# Nanobody edits against a HicA family toxin

The target was a type II toxin-antitoxin system HicA family toxin from Enterobacteriaceae.

Target sequence: MALNTLIQTQHLCCILNLLCYYNSIINEQEDSVKYSEFLRWLKSQGVTIENARGGGSHRKATINGRMSIFPFHGSKEIPEGTRKSIIKDLGL

Starting nanobody (VHH), numbered sequentially along the chain: QVQLQESGGGLVQAGGSLRLSCAKSGRGYTVIRMGWFRQAPGKEREFVAAIDLFTGKTNYADSVKGRFTILRDKGMNTAYLQMNSLEPEDTAVYYCAALAMSEDDDSPTVFWGQGTQVTVSS

Here is the predicted structure of the unmutated complex.
Amino acid sequence: MALNTLIQTQHLCCILNLLCYYNSIINEQEDSVKYSEFLRWLKSQGVTIENARGGGSHRKATINGRMSIFPFHGSKEIPEGTRKSIIKDLGL
Amino acid sequence: QVQLQESGGGLVQAGGSLRLSCAKSGRGYTVIRMGWFRQAPGKEREFVAAIDLFTGKTNYADSVKGRFTILRDKGMNTAYLQMNSLEPEDTAVYYCAALAMSEDDDSPTVFWGQGTQVTVSS
């Protein structure tokens, strides 16, 4: 059941792979997730956000004994790699 | 306010496929998850599928697992529901839903679309 669905999705994604690839290139060029939006998403997941020790722009995010510290740049775009790294650190 | 625009509903034969789309617009909220619910005549609205816009993680109702796939675009503005191997029991009004957090006070809110009819004939 699940395998047949994955195979069917892969066949559609082969024809749509050119469309998905084209759309992915366009979407990556238009990736505009802001630090503030990401922080809000983190809060929605139950992550605790604190200012990092010593002040400044850094935030300390914690959940389930896991932690990530990262600079917070407000309404600026957060790079996708940075966002994914923080998610991985927190086990989300 | 977040506004949700659904499209892609219609009439299809059993065993067929449809793809629903839901585009979000508006300001003041960060949308966290998008999903689909459905309501058949005389029944309560039921969960179908949802996707987290930041991780891509998905959840499905047992009744649609293996047949339906929820997808999102990289711009985080549109969710899609690919419905394969449709059965007459899938006939319902399908509603897009968005779980969003207020940018003013981080309070959660759910927004709903107007619904789109899906009819699966024998």
């Amino acid at each position: 059941m699940a395998l047949n669905t994955l195979i069917q999705t892969q066949h559609l994604c082969c024809i749509l792979n050119l469309l998905c690839y084209y759309n992915s290139i366009i979407n990556e060029q238009e990736d505009s997730v802001k630090y503030s939006e990401f922080l809000r998403w983190l809060k929605s997941q139950g992550v605790t956000i604190e200012n990092a020790r010593g002040g400044g722009s850094h935030r300390k995010a914690t959940i389930n004994g896991r932690m990530s510290i990262f600079p917070f740049h407000g309404s600026k775009e957060i790079p996708e790699g940075t966002r994914k790294s923080i998610i991985k650190d927190l086990g989300l | 306010q977040v506004q949700l625009q659904e499209s892609g509903g219609g009439l299809v034969q059993a065993g067929g496929s449809l793809r629903l789309s839901c585009a979000k617009s508006g300001r003041g909220y960060t949308v966290i998850r998008m999903g689909w619910f459905r309501q058949a005549p005389g029944k309560e609205r039921e969960f179908v599928a949802a996707i987290d816009l930041f991780t891509g993680k998905t959840n499905y109702a047992d009744s649609v697992k293996g047949r339906f796939t929820i997808l999102r675009d990289k711009g985080m503005n549109t969710a899609y529901l690919q419905m394969n191997s449709l059965e007459p029991e899938d006939t319902a009004v399908y509603y897009c839903a968005a779980l969003a957090m207020s940018e003013d006070d981080d309070s959660p809110t759910v927004f709903w679309g107007q619904g789109t009819q899906v009819t699966v004939s024998s």

All structures and binding effects described here were predicted by computation, not measured in a laboratory.

Round 1. The edit M101N replaced a flexible, hydrophobic side chain in binder CDR3 with a shorter amide. The starting design, the initial baseline, had no reliable pose from which to read contacts. Predicted affinity was lower. The variant could not be placed reliably either, leaving the cause unknown.

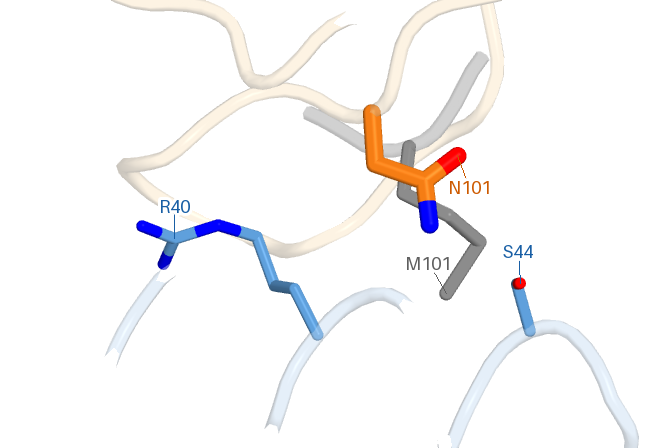
M101N near target R40 and S44, with the old side chain gray, the new one orange and target residues blue. Each close-up shows one of several predicted models, with close polar atoms joined by dashes; the text goes by what most predictions agree on, which may be fewer bonds.

Round 2. K57R exchanged one positive residue for another in CDR2, where the lysine's contacts were likewise undefined. The modelled interaction got stronger, and this variant became the baseline. R57 hydrogen-bonded to the backbone of the target's C-terminal L92. Arginine's longer reach and several hydrogen-bond donors may have helped settle the pose.

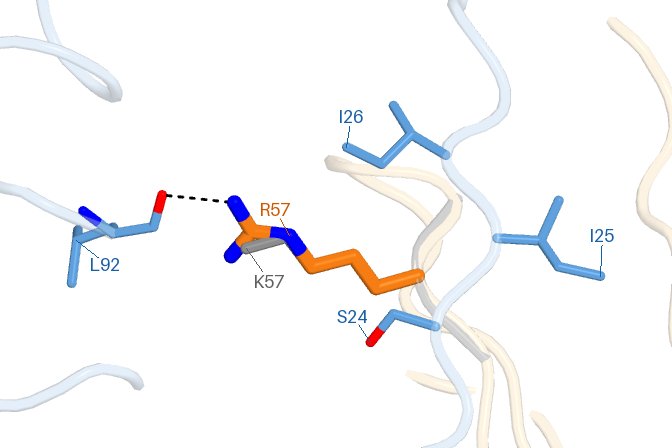
K57R with target S24, I25, I26 and L92.

Round 3. F54Y added a hydroxyl to a CDR2 ring that packed against target V33, E37, F38 and W41, while its backbone hydrogen-bonded to target R83. The edit was predicted to be damaging. No dependable pose emerged; the largely hydrophobic patch may have lacked room or a partner for the hydroxyl.

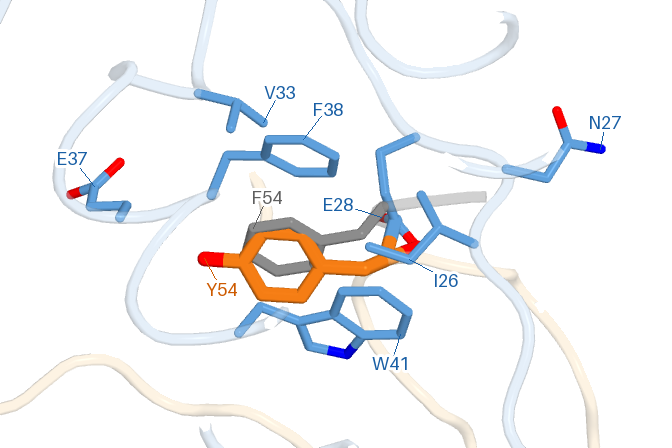
F54Y with target residues including V33, E37, F38 and W41.

Round 4. F54L put a branched aliphatic side chain on the same patch. Predicted affinity fell, and the binder's placement became uncertain. Hydrophobicity alone was apparently insufficient, perhaps because a flat ring fitted better against target F38 and W41.

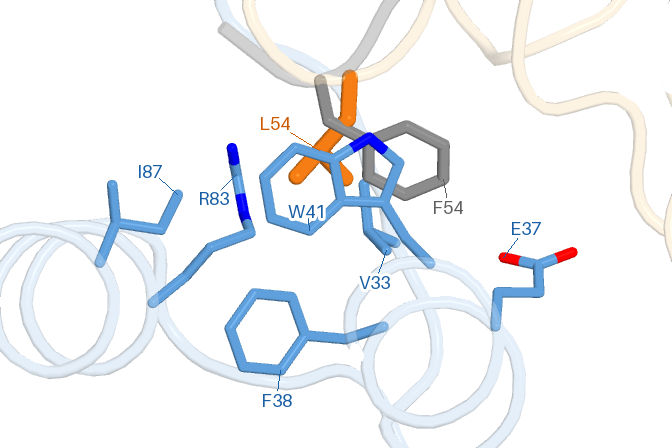
F54L with target V33, E37, F38, W41, R83 and I87.

Round 5. R33L removed a positive charge from CDR1, at a residue that only grazed target Q45. The modelled interaction weakened, with no trustworthy pose. So marginal a contact did not explain the loss.

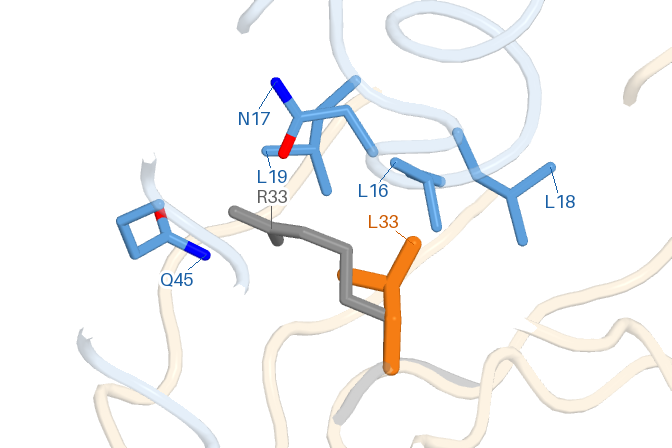
R33L with target L16 to L19 and Q45.

Round 6. R57S shortened the CDR2 side chain that bonded to the backbone of target L92. Predicted affinity dropped, and the complex was poorly defined. Serine was probably too short to make that bond. Since lysine had also fared worse, positive charge alone seemed insufficient.

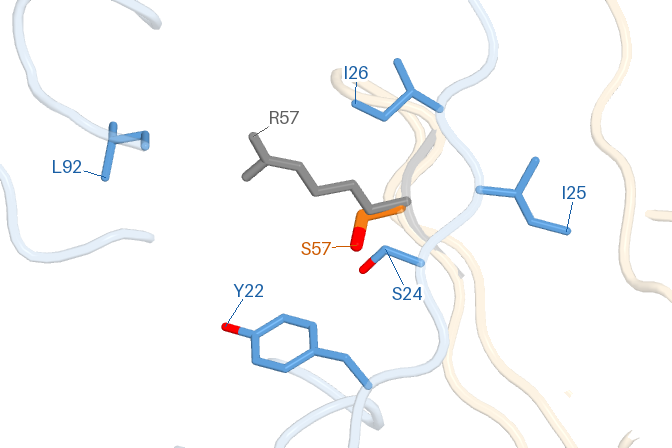
R57S with target Y22, S24, I25, I26 and L92.

Round 7. D52I made a hydrophobic residue of the CDR2 aspartate that both hydrogen-bonded to target W41 and packed against it. The edit was predicted to be severely damaging. No reliable pose remained. Isoleucine's side chain cannot form hydrogen bonds, and its branched bulk may also have disturbed the loop.

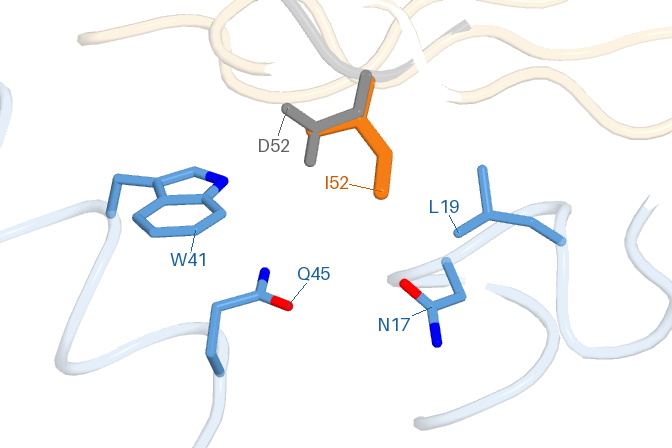
D52I with target N17, L19, W41 and Q45.

Round 8. D52H replaced the same partner of target W41 with a polar ring. This was predicted to be tolerated, with about the same affinity, and the baseline kept D52. The binder adopted a different pose, in which H52 only brushed target D31 and V33. Polarity may therefore have mattered more than the particular bond to W41, although the new pose complicated the comparison.

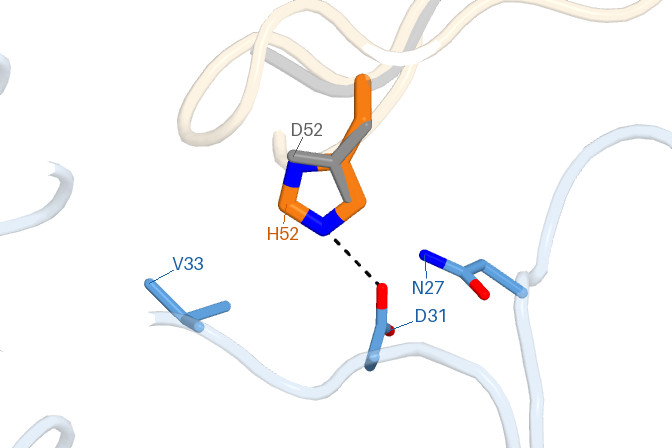
D52H with target N27, D31 and V33.

Round 9. L53I moved the branch point of a CDR2 side chain that made only glancing contact with target Q29. Predicted affinity was much lower, and the pose was uncertain. The contact could not account for this; branching next to the backbone may have distorted the loop carrying F54.

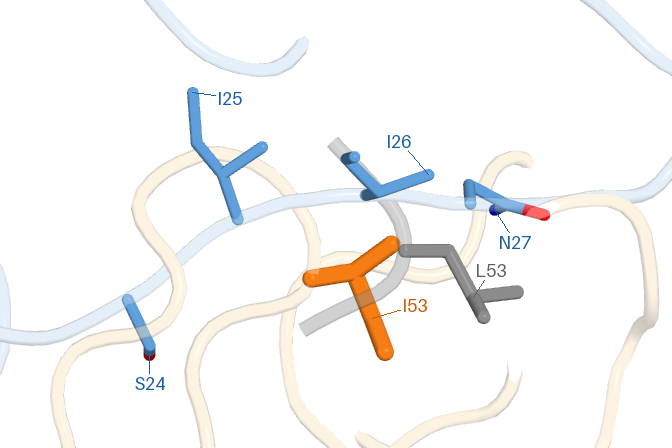
L53I with target S24, I25, I26 and N27.

Round 10. L53T placed a smaller, polar residue at that same fringe contact with target Q29. The modelled interaction got weaker, and no convincing pose was found. Threonine branches where isoleucine does, so both results were compatible with a role for leucine in shaping CDR2.

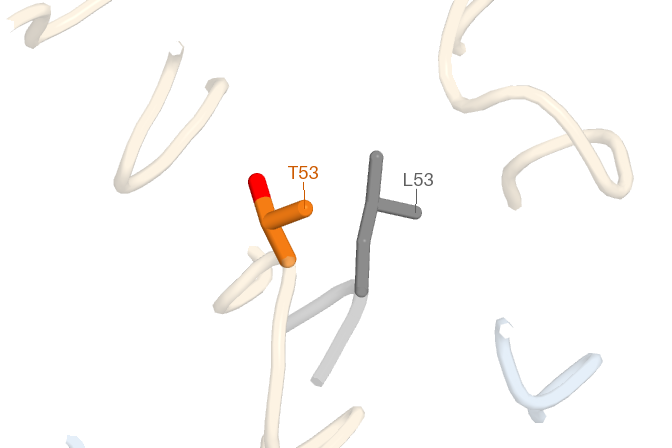
L53T, with no target residue close enough to be drawn.

Round 11. T55V swapped a hydroxyl for a methyl group on a CDR2 residue resting against target W41. Predicted affinity was essentially unchanged, and T55 was retained. V55 packed against both W41 and I87, but the pose shifted and the hydrogen bonds from binder F54 to target R83 and from binder R57 to target L92 disappeared. Gains and losses may have cancelled.

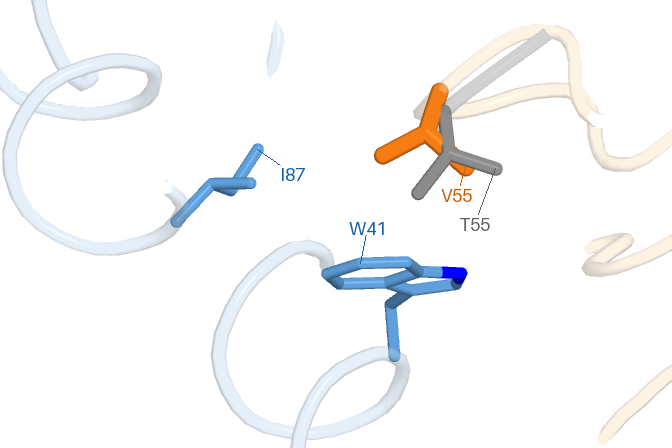
T55V with target W41 and I87.

Round 12. F54W enlarged the CDR2 ring lying on target V33, E37, F38 and W41. The modelled interaction became far weaker, and the binder could not be positioned with confidence. Tryptophan was probably too large, which, together with the tyrosine result, suggested little spare room.

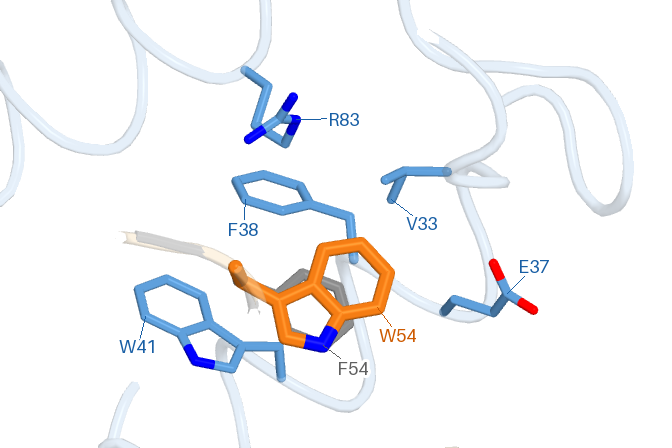
F54W with target V33, E37, F38, W41 and R83.

Round 13. V110T introduced a hydroxyl at a CDR3 position that had no consistent contact with the target. The edit was predicted to be advantageous and joined K57R in the baseline. T110 made no consistent contact either, but the pose shifted and framework K74 came to rest against target E30. The benefit was presumably indirect, possibly arising through the conformation of CDR3.

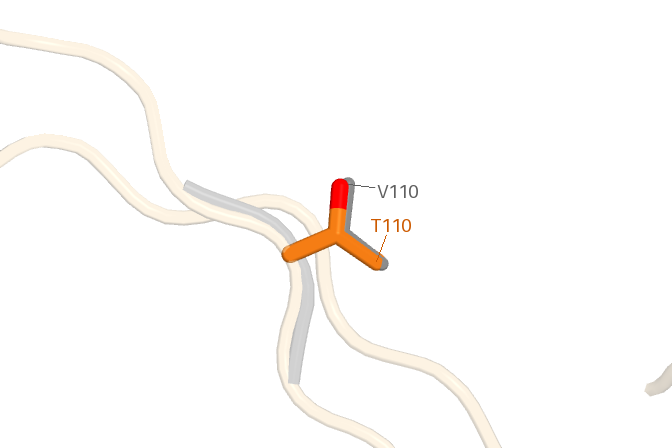
V110T, with no target residue within drawing range.

Round 14. E103Y put an aromatic ring in place of a CDR3 glutamate that packed against target R40. Predicted affinity was lower. Y103 still lay against R40 in a shifted pose. A negative charge may have suited this basic neighbour better, even though the glutamate had formed no salt bridge.

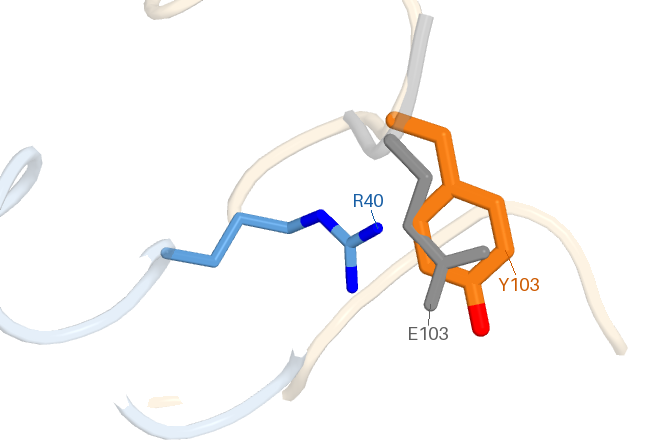
E103Y with target R40.

Round 15. M101D introduced an acid in CDR3, where the baseline's methionine packed against target R40 and S44. The modelled interaction weakened sharply, leaving no dependable pose. As asparagine had also been unfavourable, this position probably needed a longer, nonpolar side chain, despite the nearby positive charge.

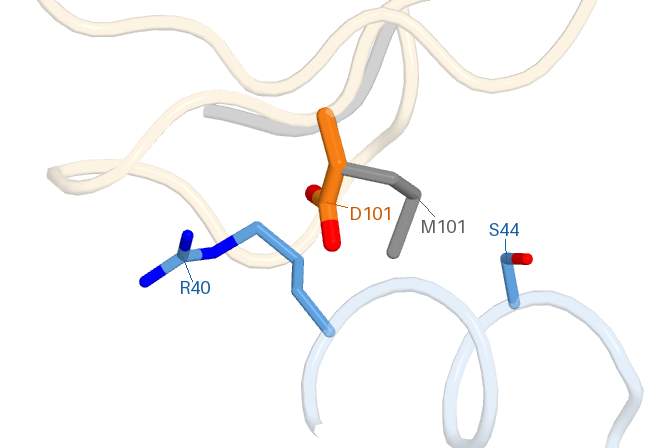
M101D with target R40 and S44.

Round 16. F54M substituted a flexible chain for the CDR2 ring on target V33, E37, F38 and W41. Predicted affinity declined. In a different pose, M54 kept V33, F38 and W41 but lost the E37 contact and the backbone bond to R83. Methionine seemed able to occupy the patch without holding the loop as phenylalanine did.

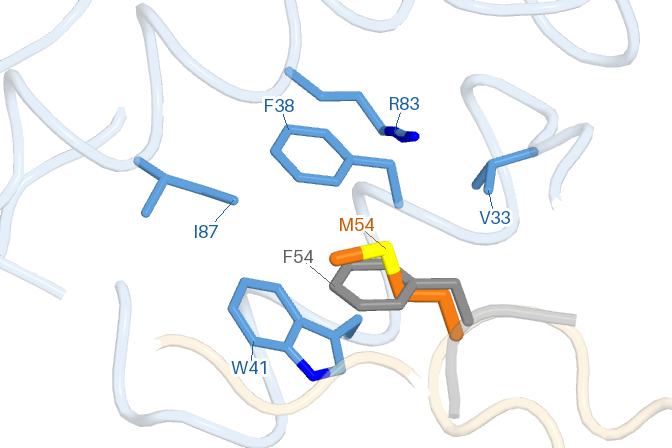
F54M with target V33, F38, W41, R83 and I87.

Round 17. F54D replaced that same ring with a short, negative side chain. This was predicted to be highly damaging, and no reliable pose was obtained. Aspartate would have given up the hydrophobic packing and placed a charge near target E37, either of which could explain the loss.

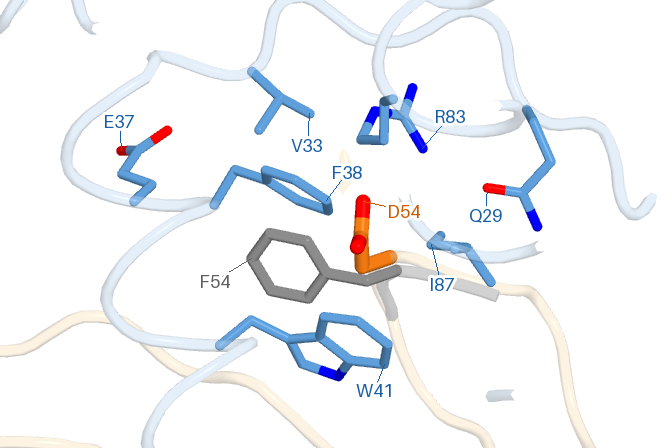
F54D with target residues including V33, E37, F38, W41 and R83.

Round 18. G56R added a long, positive side chain at a CDR2 glycine that had no persistent target contact. Predicted affinity was higher, and the edit was carried into the baseline. R56 formed a salt bridge with D31 in an acidic loop of the target. The pose shifted and binder K74 lost its contact with target E30, a cost that the new charge pair apparently outweighed.

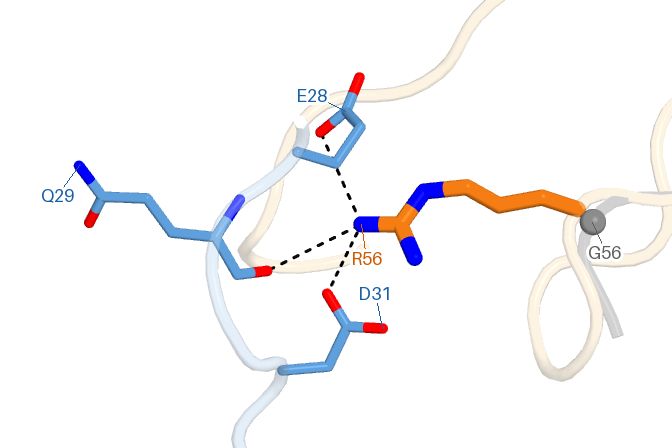
G56R with target E28, Q29 and D31.

Round 19. T30A trimmed a CDR1 threonine that packed against target E37 and R40 and hydrogen-bonded to R40. Predicted affinity fell steeply, and the pose became uncertain. Alanine lacks both the hydroxyl and the branching methyl, so lost bonding, lost packing or both could have been responsible.

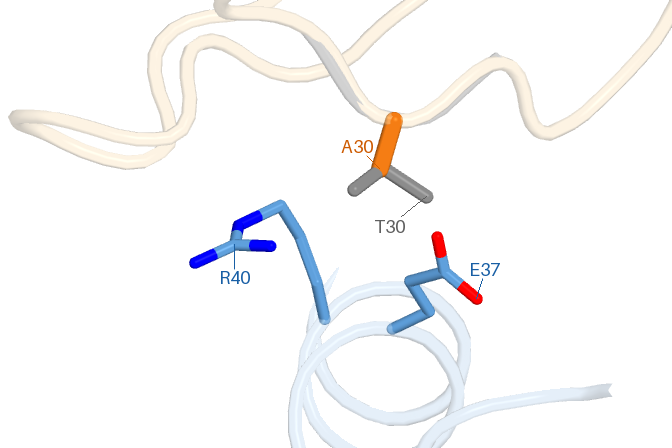
T30A with target E37 and R40.

The best design was that of round 18, carrying G56R, K57R and V110T. Its predicted affinity was far higher than that of the starting nanobody, although the modelled interface was only moderately certain.

Final sequence: QVQLQESGGGLVQAGGSLRLSCAKSGRGYTVIRMGWFRQAPGKEREFVAAIDLFTRRTNYADSVKGRFTILRDKGMNTAYLQMNSLEPEDTAVYYCAALAMSEDDDSPTTFWGQGTQVTVSS

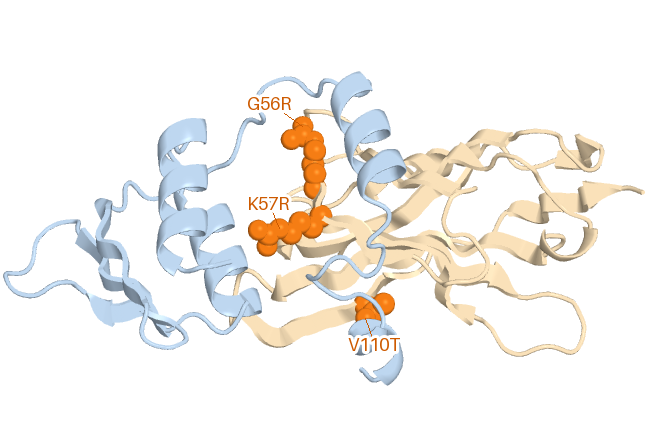
The final complex, with the target pale blue, the binder pale orange and side chains that differ from the start as orange spheres.

The predictions favoured a binder centred on the target helix bearing E37, F38, R40 and W41. Phenylalanine at binder position 54 covered target V33, E37, F38 and W41, and outperformed every replacement tried, whether larger, aliphatic or charged. Beside it, position 52 accepted aspartate or, in another pose, histidine, while position 55 accepted threonine or valine. Around target R40, the preferred binder residues were the hydrogen-bonding T30, the nonpolar M101 and the acidic E103.

Arginines were favoured at binder positions 56 and 57, reaching target D31 and the backbone of L92, and threonine at 110 helped without consistently touching the target. Other contacts were modelled but never tested by an edit. Binder I32 packed against target W41 and S44, and binder D106 formed salt bridges with target R40 and K43. From the framework, R72 paired with target D31, while L71, K74 and M76 rested on target Y22 and I26, Q29, and D31, respectively.

The predictions argued against short polar residues at binder position 101, isoleucine at 52, and shortening T30 or R57. They also discouraged treating lightly contacting residues as free to change: binder R33 and L53 scarcely met the target, yet each replacement tried lowered predicted affinity.